# Nanobody design against a RelE/ParE family toxin

The target was a type II toxin-antitoxin system RelE/ParE family toxin from Nisaea, possibly a single domain of it.

Target sequence: MKWRLEIDARAAKELRTFPADIKARILRIGELLTEFGPENVGQPHVRHLKDKLWEIRASGRDGIGRALYFITEGRRIVILSVFIKKTRKAPDRETAKAIKRMLDHG

Starting nanobody, numbered sequentially: QVQLQESGGGLVQPGGSLRLSCAASGSSISGHDVGWYRQAPGKQREPVAISVTGGSPIYAEPVKGRFTISRDNAQNKVYLQMNSLKPEDTAVYYCWLYYLSTMTKSWGQGTQVTVSS

Modelled complex:
Amino acid sequence: MKWRLEIDARAAKELRTFPADIKARILRIGELLTEFGPENVGQPHVRHLKDKLWEIRASGRDGIGRALYFITEGRRIVILSVFIKKTRKAPDRETAKAIKRMLDHG
Amino acid sequence: QVQLQESGGGLVQPGGSLRLSCAASGSSISGHDVGWYRQAPGKQREPVAISVTGGSPIYAEPVKGRFTISRDNAQNKVYLQMNSLKPEDTAVYYCWLYYLSTMTKSWGQGTQVTVSS
Repeated sequence: MKWRLEIDARAAKELRTFPADIKARILRIGELLTEFGPENVGQPHVRHLKDKLWEIRASGRDGIGRALYFITEGRRIVILSVFIKKTRKAPDRETAKAIKRMLDHG
Repeated sequence: QVQLQESGGGLVQPGGSLRLSCAASGSSISGHDVGWYRQAPGKQREPVAISVTGGSPIYAEPVKGRFTISRDNAQNKVYLQMNSLKPEDTAVYYCWLYYLSTMTKSWGQGTQVTVSS
């Protein structure tokens, strides 16, 4: 069974502004989720936030990139929002954004 | 231009152990994701284990708890310790190195592992 990685169009736009190393690492961890299955990829690469929402953590020279994602029917892994933050906690604003976008993907 | 050479494959009985080695030359493995895929006869090549730069290793479900990947950046080598081997582990095992900048893999030639009573 193959997993698929999808990126919300708005998250893709956000990702285009990231430093190249952070963007590449986010996409690489997304690829690992599809190759190994999301249940087999754990900390420190990803962590559960709440309900269906998960976070990719990608270190780079100029900060830590974060991608909020969820797993949905049809073996789909959907990246909902991306941001760079120097703190460990995801901002409430970014979490709320991801949750709203999640509804668009089912 | 990394060149990868696997060794340590062979014939082993069920329940046995093998240690695969992958020697890299032409480029350093430091800073790269490196790992192992395998391909059994008549099947698609499948992931086994990956040593992720700056992170914990990832294992495919069938090998969790039995296989351990490690690397030695100073010796430019990658290892796969394979314990509690099963006939289902019979395959050609390939070492690989990932280039993040181009999103491509370089592959070794493969080493045969046969688990049979």

All structures and effects described here were predicted by computation, and none was measured experimentally.

Trial 1. G55F+L100I changed the binder's Gly55 (CDR2), which grazed target Pro44 and His45, and Leu100 (CDR3), which lay against target Ala24 and Arg28. Predicted affinity decreased sharply from the starting design, which remained the parent. Phe55 packed against Pro44 and His45, and Ile100 additionally reached target Arg25. These added contacts did not explain the loss, although replacing glycine may have strained CDR2.

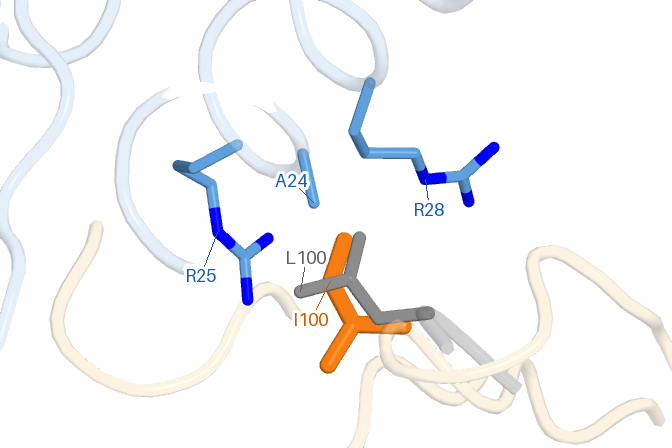
L100I near target Ala24, Arg25 and Arg28, with the old side chain gray, the new one orange and target residues blue. Throughout, dashed lines are the polar contacts of just the one model drawn; the text follows the consensus of the predictions, so the two can differ.

Trial 2. V52T+G54E altered CDR2, where Val52 rested on target His45 and Gly54 had no lasting contact. Computed binding went up, and this design became the parent. Thr52 kept the packing and added a hydrogen bond to His45, while Glu54 only brushed that target loop. The hydroxyl may have suited the polar histidine, though the two changes were not separated and some neighboring contacts disappeared.

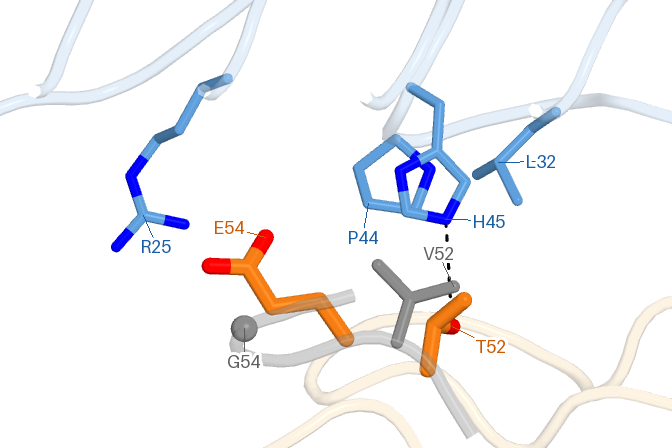
V52T+G54E with target Arg25, Leu32, Pro44 and His45.

Trial 3. S30E replaced a CDR1 serine that made no consistent contact with the target. The change was predicted to be neutral and was not kept. Glu30 also stayed clear of the target, so its charge presumably had little to act on.

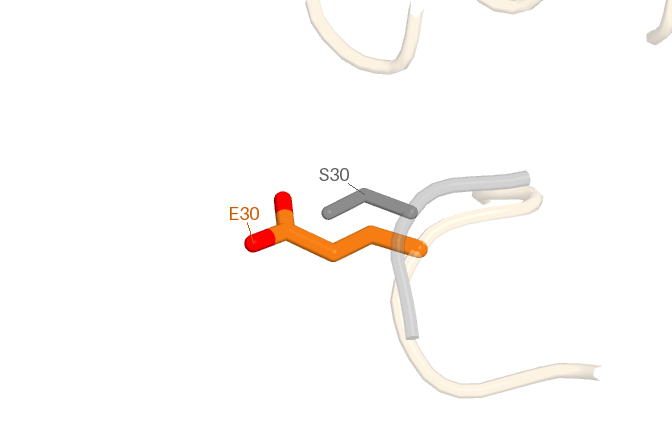
S30E, with no target residue close enough to draw.

Trial 4. Y98M+L100Q changed two CDR3 residues: Tyr98 packed on target Arg28, and Leu100 on Ala24, Arg25 and Arg28. The pair was predicted to be strongly deleterious, so the parent stood. Met98 still met Arg28, but Gln100 merely skimmed it. Losing either the aromatic ring or the leucine's packing on this target helix could have been responsible.

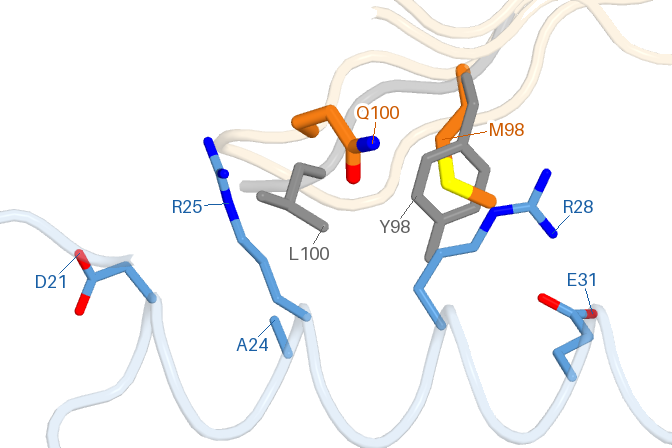
Y98M+L100Q with target Ala24, Arg25, Arg28 and Glu31.

Trial 5. In I50M+W96D+L100E, CDR2 Ile50 had touched target Phe36, CDR3 Trp96 had grazed Arg28, and Leu100 had covered Ala24, Arg25 and Arg28. Predicted affinity increased, and all three changes were carried forward. Met50 reached target Leu32 as well as Phe36, Asp96 made no steady contact, and Glu100 formed a salt bridge with Arg25, as did the binder's Asp33. Better hydrophobic coverage and more negative charge near the arginines were both plausible contributors.

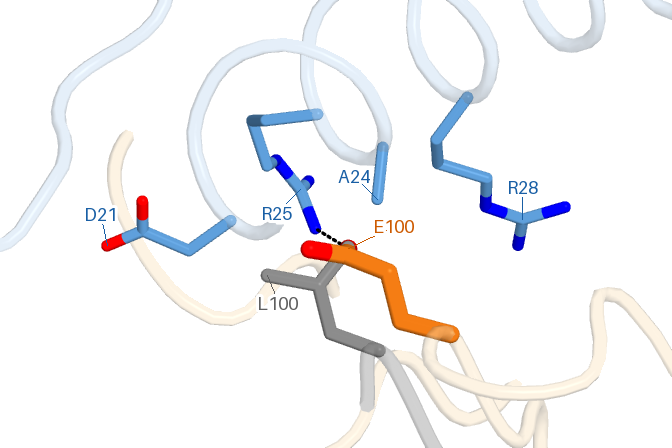
L100E with target Ala24, Arg25 and Arg28.

Trial 6. I58M+Y98F replaced CDR2 Ile58, which packed against target Leu32, Phe36, Val41 and His45, and Tyr98, which lay on Arg28. Computed binding was essentially unchanged, and the parent was retained. Met58 kept all those partners except His45, and Phe98 stayed on Arg28. This suggested that the tyrosine hydroxyl was dispensable and that another sizeable aliphatic residue could serve at 58.

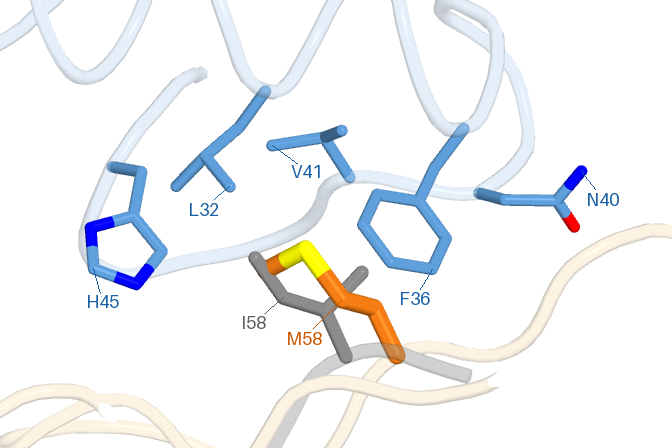
I58M with target Leu32, Phe36, Val41 and His45.

Trial 7. T52Q+S56V+I58F involved three CDR2 residues: Thr52, hydrogen-bonded to target His45; Ser56, lightly touching Pro44 and His45; and Ile58, on the hydrophobic patch around Phe36. Computed binding went down steeply, and the changes were dropped. Gln52 and Phe58 kept their predecessors' partners, while Val56 grazed target Gln43. The binder's Ala60 lost Phe36, and its Glu61 approached the like-charged target Glu39. Both shifts had also occurred in the neutral trial 6, so the contacts left the loss unexplained.

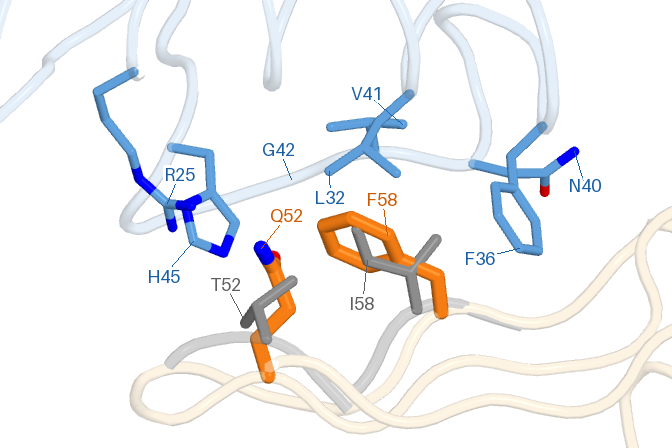
T52Q+I58F with target Leu32, Phe36, Val41 and His45.

Trial 8. M50R+I58V+Y59N changed Met50 and Ile58, which shared target Leu32 and Phe36, and neighboring Tyr59, which brushed Phe36 and Asn40. Predicted affinity decreased, leaving the parent in place. Arg50 kept its packing and gained a salt bridge to target Glu35, and Asn59 remained peripheral, but Val58 held only Phe36. Thinner hydrophobic coverage, or a positive charge near the target's arginines, may have outweighed the new ion pair.

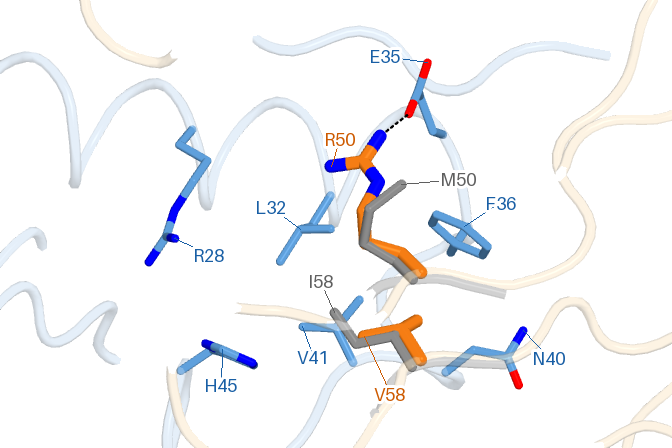
M50R+I58V with target Arg28, Leu32, Glu35, Phe36 and Val41.

Trial 9. D96W restored the original tryptophan in place of Asp96, which had no stable target contact. The reversion was predicted to be deleterious and was discarded. Trp96 barely reached target Arg28, while the binder's Asp33 stopped packing on that arginine and Thr52 lost its hydrogen bond to His45. Aspartate therefore seemed to help indirectly, perhaps through its charge or by leaving its neighbors room.

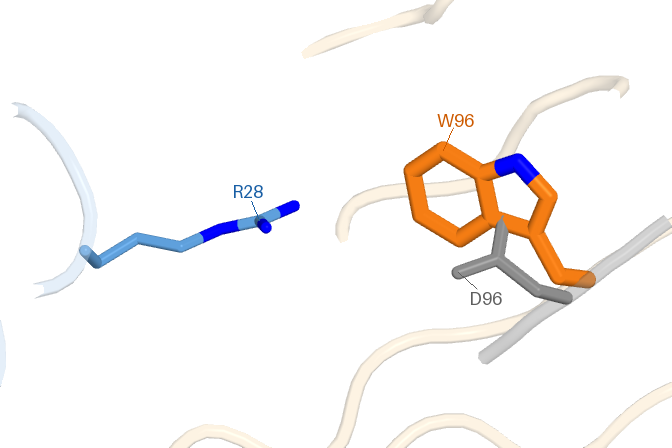
D96W with target Arg28.

Trial 10. E100D shortened Glu100, which packed on target Ala24 and Arg25 and formed a salt bridge with the latter. Computed binding went up, making this design the new parent. Asp100 gave up the packing but kept the salt bridge. Arg25 also gained a hydrogen bond from binder Thr53 and a salt bridge from Glu54, which now packed on target His45. The shorter acid may have held the arginine where CDR2 could share it.

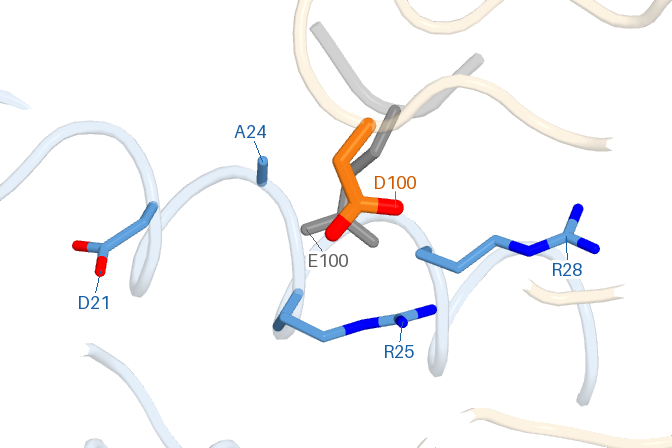
E100D with target Ala24, Arg25 and Arg28.

Trial 11. D33F+T52I+K105G removed three polar side chains. CDR1 Asp33 paired with target Arg25 and Arg28, Thr52 hydrogen-bonded to His45, and CDR3 Lys105 paired with Glu35 while lying near the like-charged Arg28. A large decrease in predicted affinity followed, and the parent was kept. Phe33 packed on target Arg28, Ile29 and Leu32, Ile52 only packed on His45, and Gly105 lost contact. Binder Thr53 and Glu54 also released Arg25. The new packing apparently could not replace so many polar interactions.

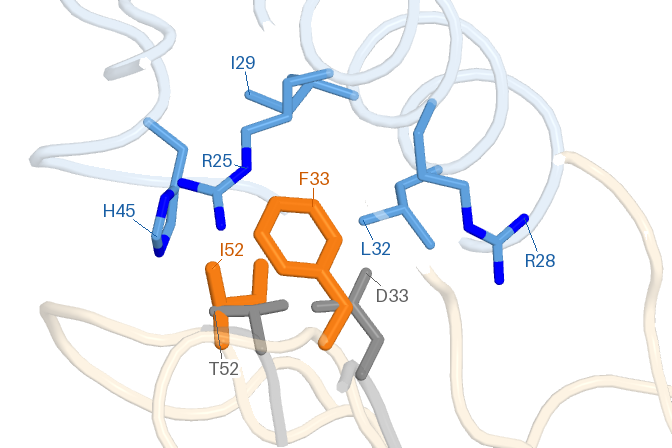
D33F+T52I with target Arg25, Arg28, Ile29, Leu32 and His45.

Trial 12. E54L+Y98Q replaced Glu54, which bridged to target Arg25 and lay on His45, and Tyr98, the ring against Arg28. The combination was predicted to be highly deleterious and was not adopted. Gln98 packed on and hydrogen-bonded to Arg28, but Leu54 made only glancing contacts. Binder Thr53 and Asp100 both lost Arg25, suggesting that the groups around this arginine depended on one another, although the missing ring may also have mattered.

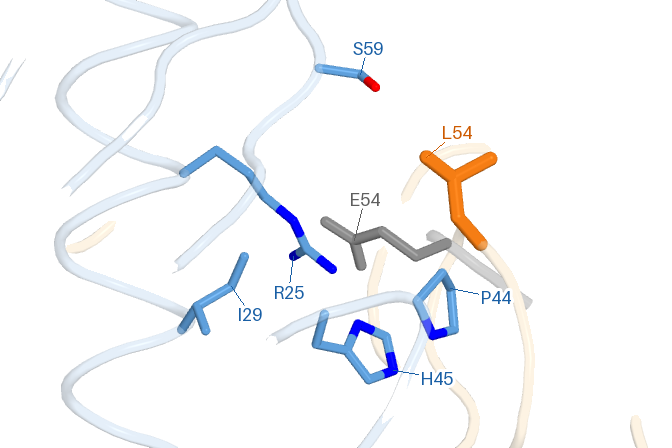
E54L with target Arg25, Pro44, His45 and Ser59.

Trial 13. D33E+T53L+Y98R changed Asp33, paired with both target arginines; Thr53, hydrogen-bonded to Arg25; and Tyr98, packed on Arg28. Computed binding fell far below that of the parent, which stayed. Glu33 preserved both salt bridges, but Leu53 lost contact and binder Glu54 left Arg25. Arg98 paired with target Glu31 while placing positive charge beside Arg28. Repulsion and the weakened hold on Arg25 were both likely costs.

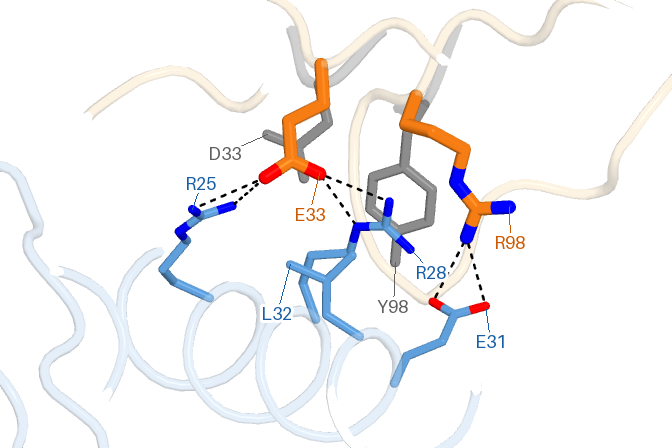
D33E+Y98R with target Arg25, Arg28 and Glu31.

Trial 14. M50Y put an aromatic ring in place of Met50, which packed on target Leu32 and Phe36. Predicted affinity decreased greatly, and methionine was retained. Tyr50 kept both partners and added packing and a hydrogen bond with target Arg28. However, binder Asp33 lost its packing on Arg28, Thr53 its bond to Arg25, and Glu54 its contact with His45. The rigid ring probably displaced its neighbors.

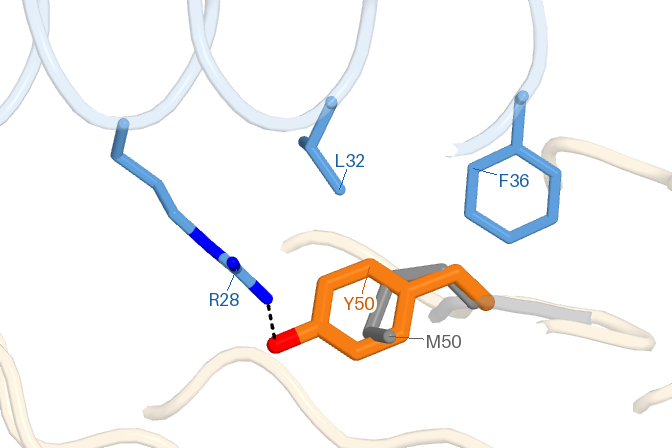
M50Y with target Arg28, Leu32 and Phe36.

Trial 15. D33Y+I58T+K105N altered Asp33 and Lys105, the partners of the target's two arginines and Glu35 respectively, along with Ile58 on the hydrophobic patch. Computed binding went down markedly, and none of the changes was kept. Tyr33 packed on Arg25 and Arg28 without salt bridges, Thr58 held only Phe36 and Val41, and Asn105 grazed Arg28. As in trial 11, binder Thr53 and Glu54 released Arg25. Lost charge pairing was a likely common cause, perhaps compounded here by reduced packing.

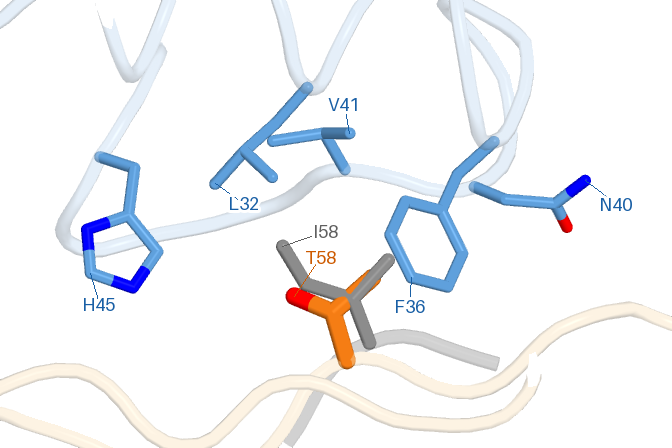
I58T with target Leu32, Phe36, Val41 and His45.

Trial 16. Y98R alone replaced the tyrosine resting on target Arg28. It was predicted to be deleterious, though less so than the combination in trial 13, and the parent stood. Arg98 still packed on Arg28, this time without pairing with Glu31, and binder Glu54 switched from target Arg25 to Arg57. Setting two positive side chains together probably disfavored this arrangement.

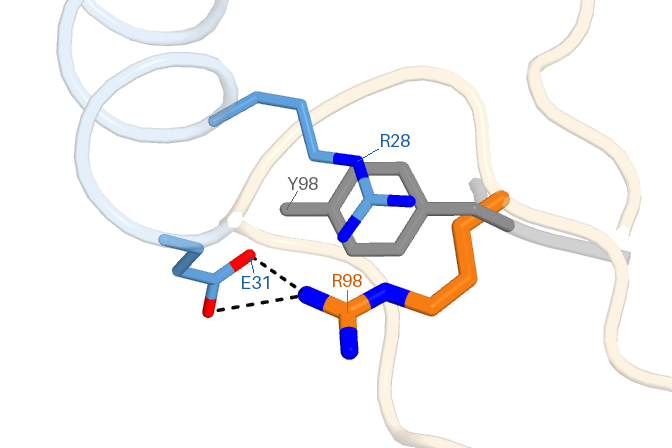
Y98R with target Arg28 and Glu31.

The best design came from trial 10 and carried I50M+V52T+G54E+W96D+L100D. Its predicted affinity was far higher than that of the starting nanobody, and its interface was modelled with confidence.

Final sequence: QVQLQESGGGLVQPGGSLRLSCAASGSSISGHDVGWYRQAPGKQREPVAMSTTEGSPIYAEPVKGRFTISRDNAQNKVYLQMNSLKPEDTAVYYCDLYYDSTMTKSWGQGTQVTVSS

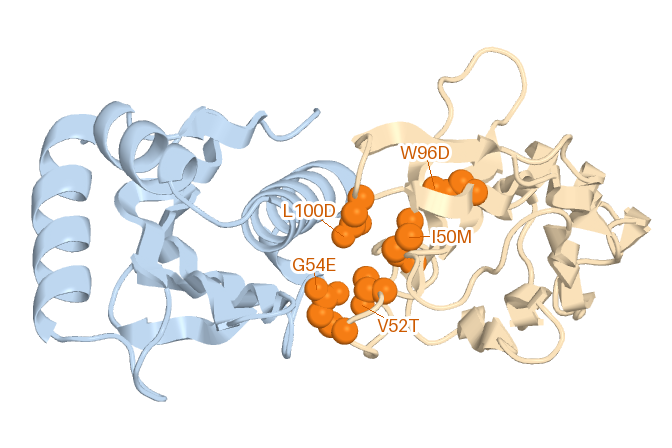
The final complex, with the target pale blue, the binder pale orange and side chains that differ from the start as orange spheres.

Overall, the predictions favored acidic and hydrogen-bonding groups around target Arg25 and Arg28: binder Asp33, Thr53, Glu54 and Asp100. Aspartate also outperformed glutamate at 100 and tryptophan at 96. Target Leu32, Phe36 and Val41 were best covered by sizeable aliphatic side chains, Met50 and Ile58, with framework Pro47 and Ala60 also on Phe36. Thr52 supplied a small polar partner for target His45, and an aromatic ring at 98 suited Arg28. Binder Tyr37 and Lys105 engaged target Glu35, and Lys64 engaged Asn40, though none was tested alone.

The clearest things to avoid were tyrosine at 50 and arginine at 98. Aromatics at 33, smaller residues at 58 and loss of Lys105 also fared poorly, but only in combinations. Extra contacts were generally not predicted to help when they came at the expense of the network around Arg25.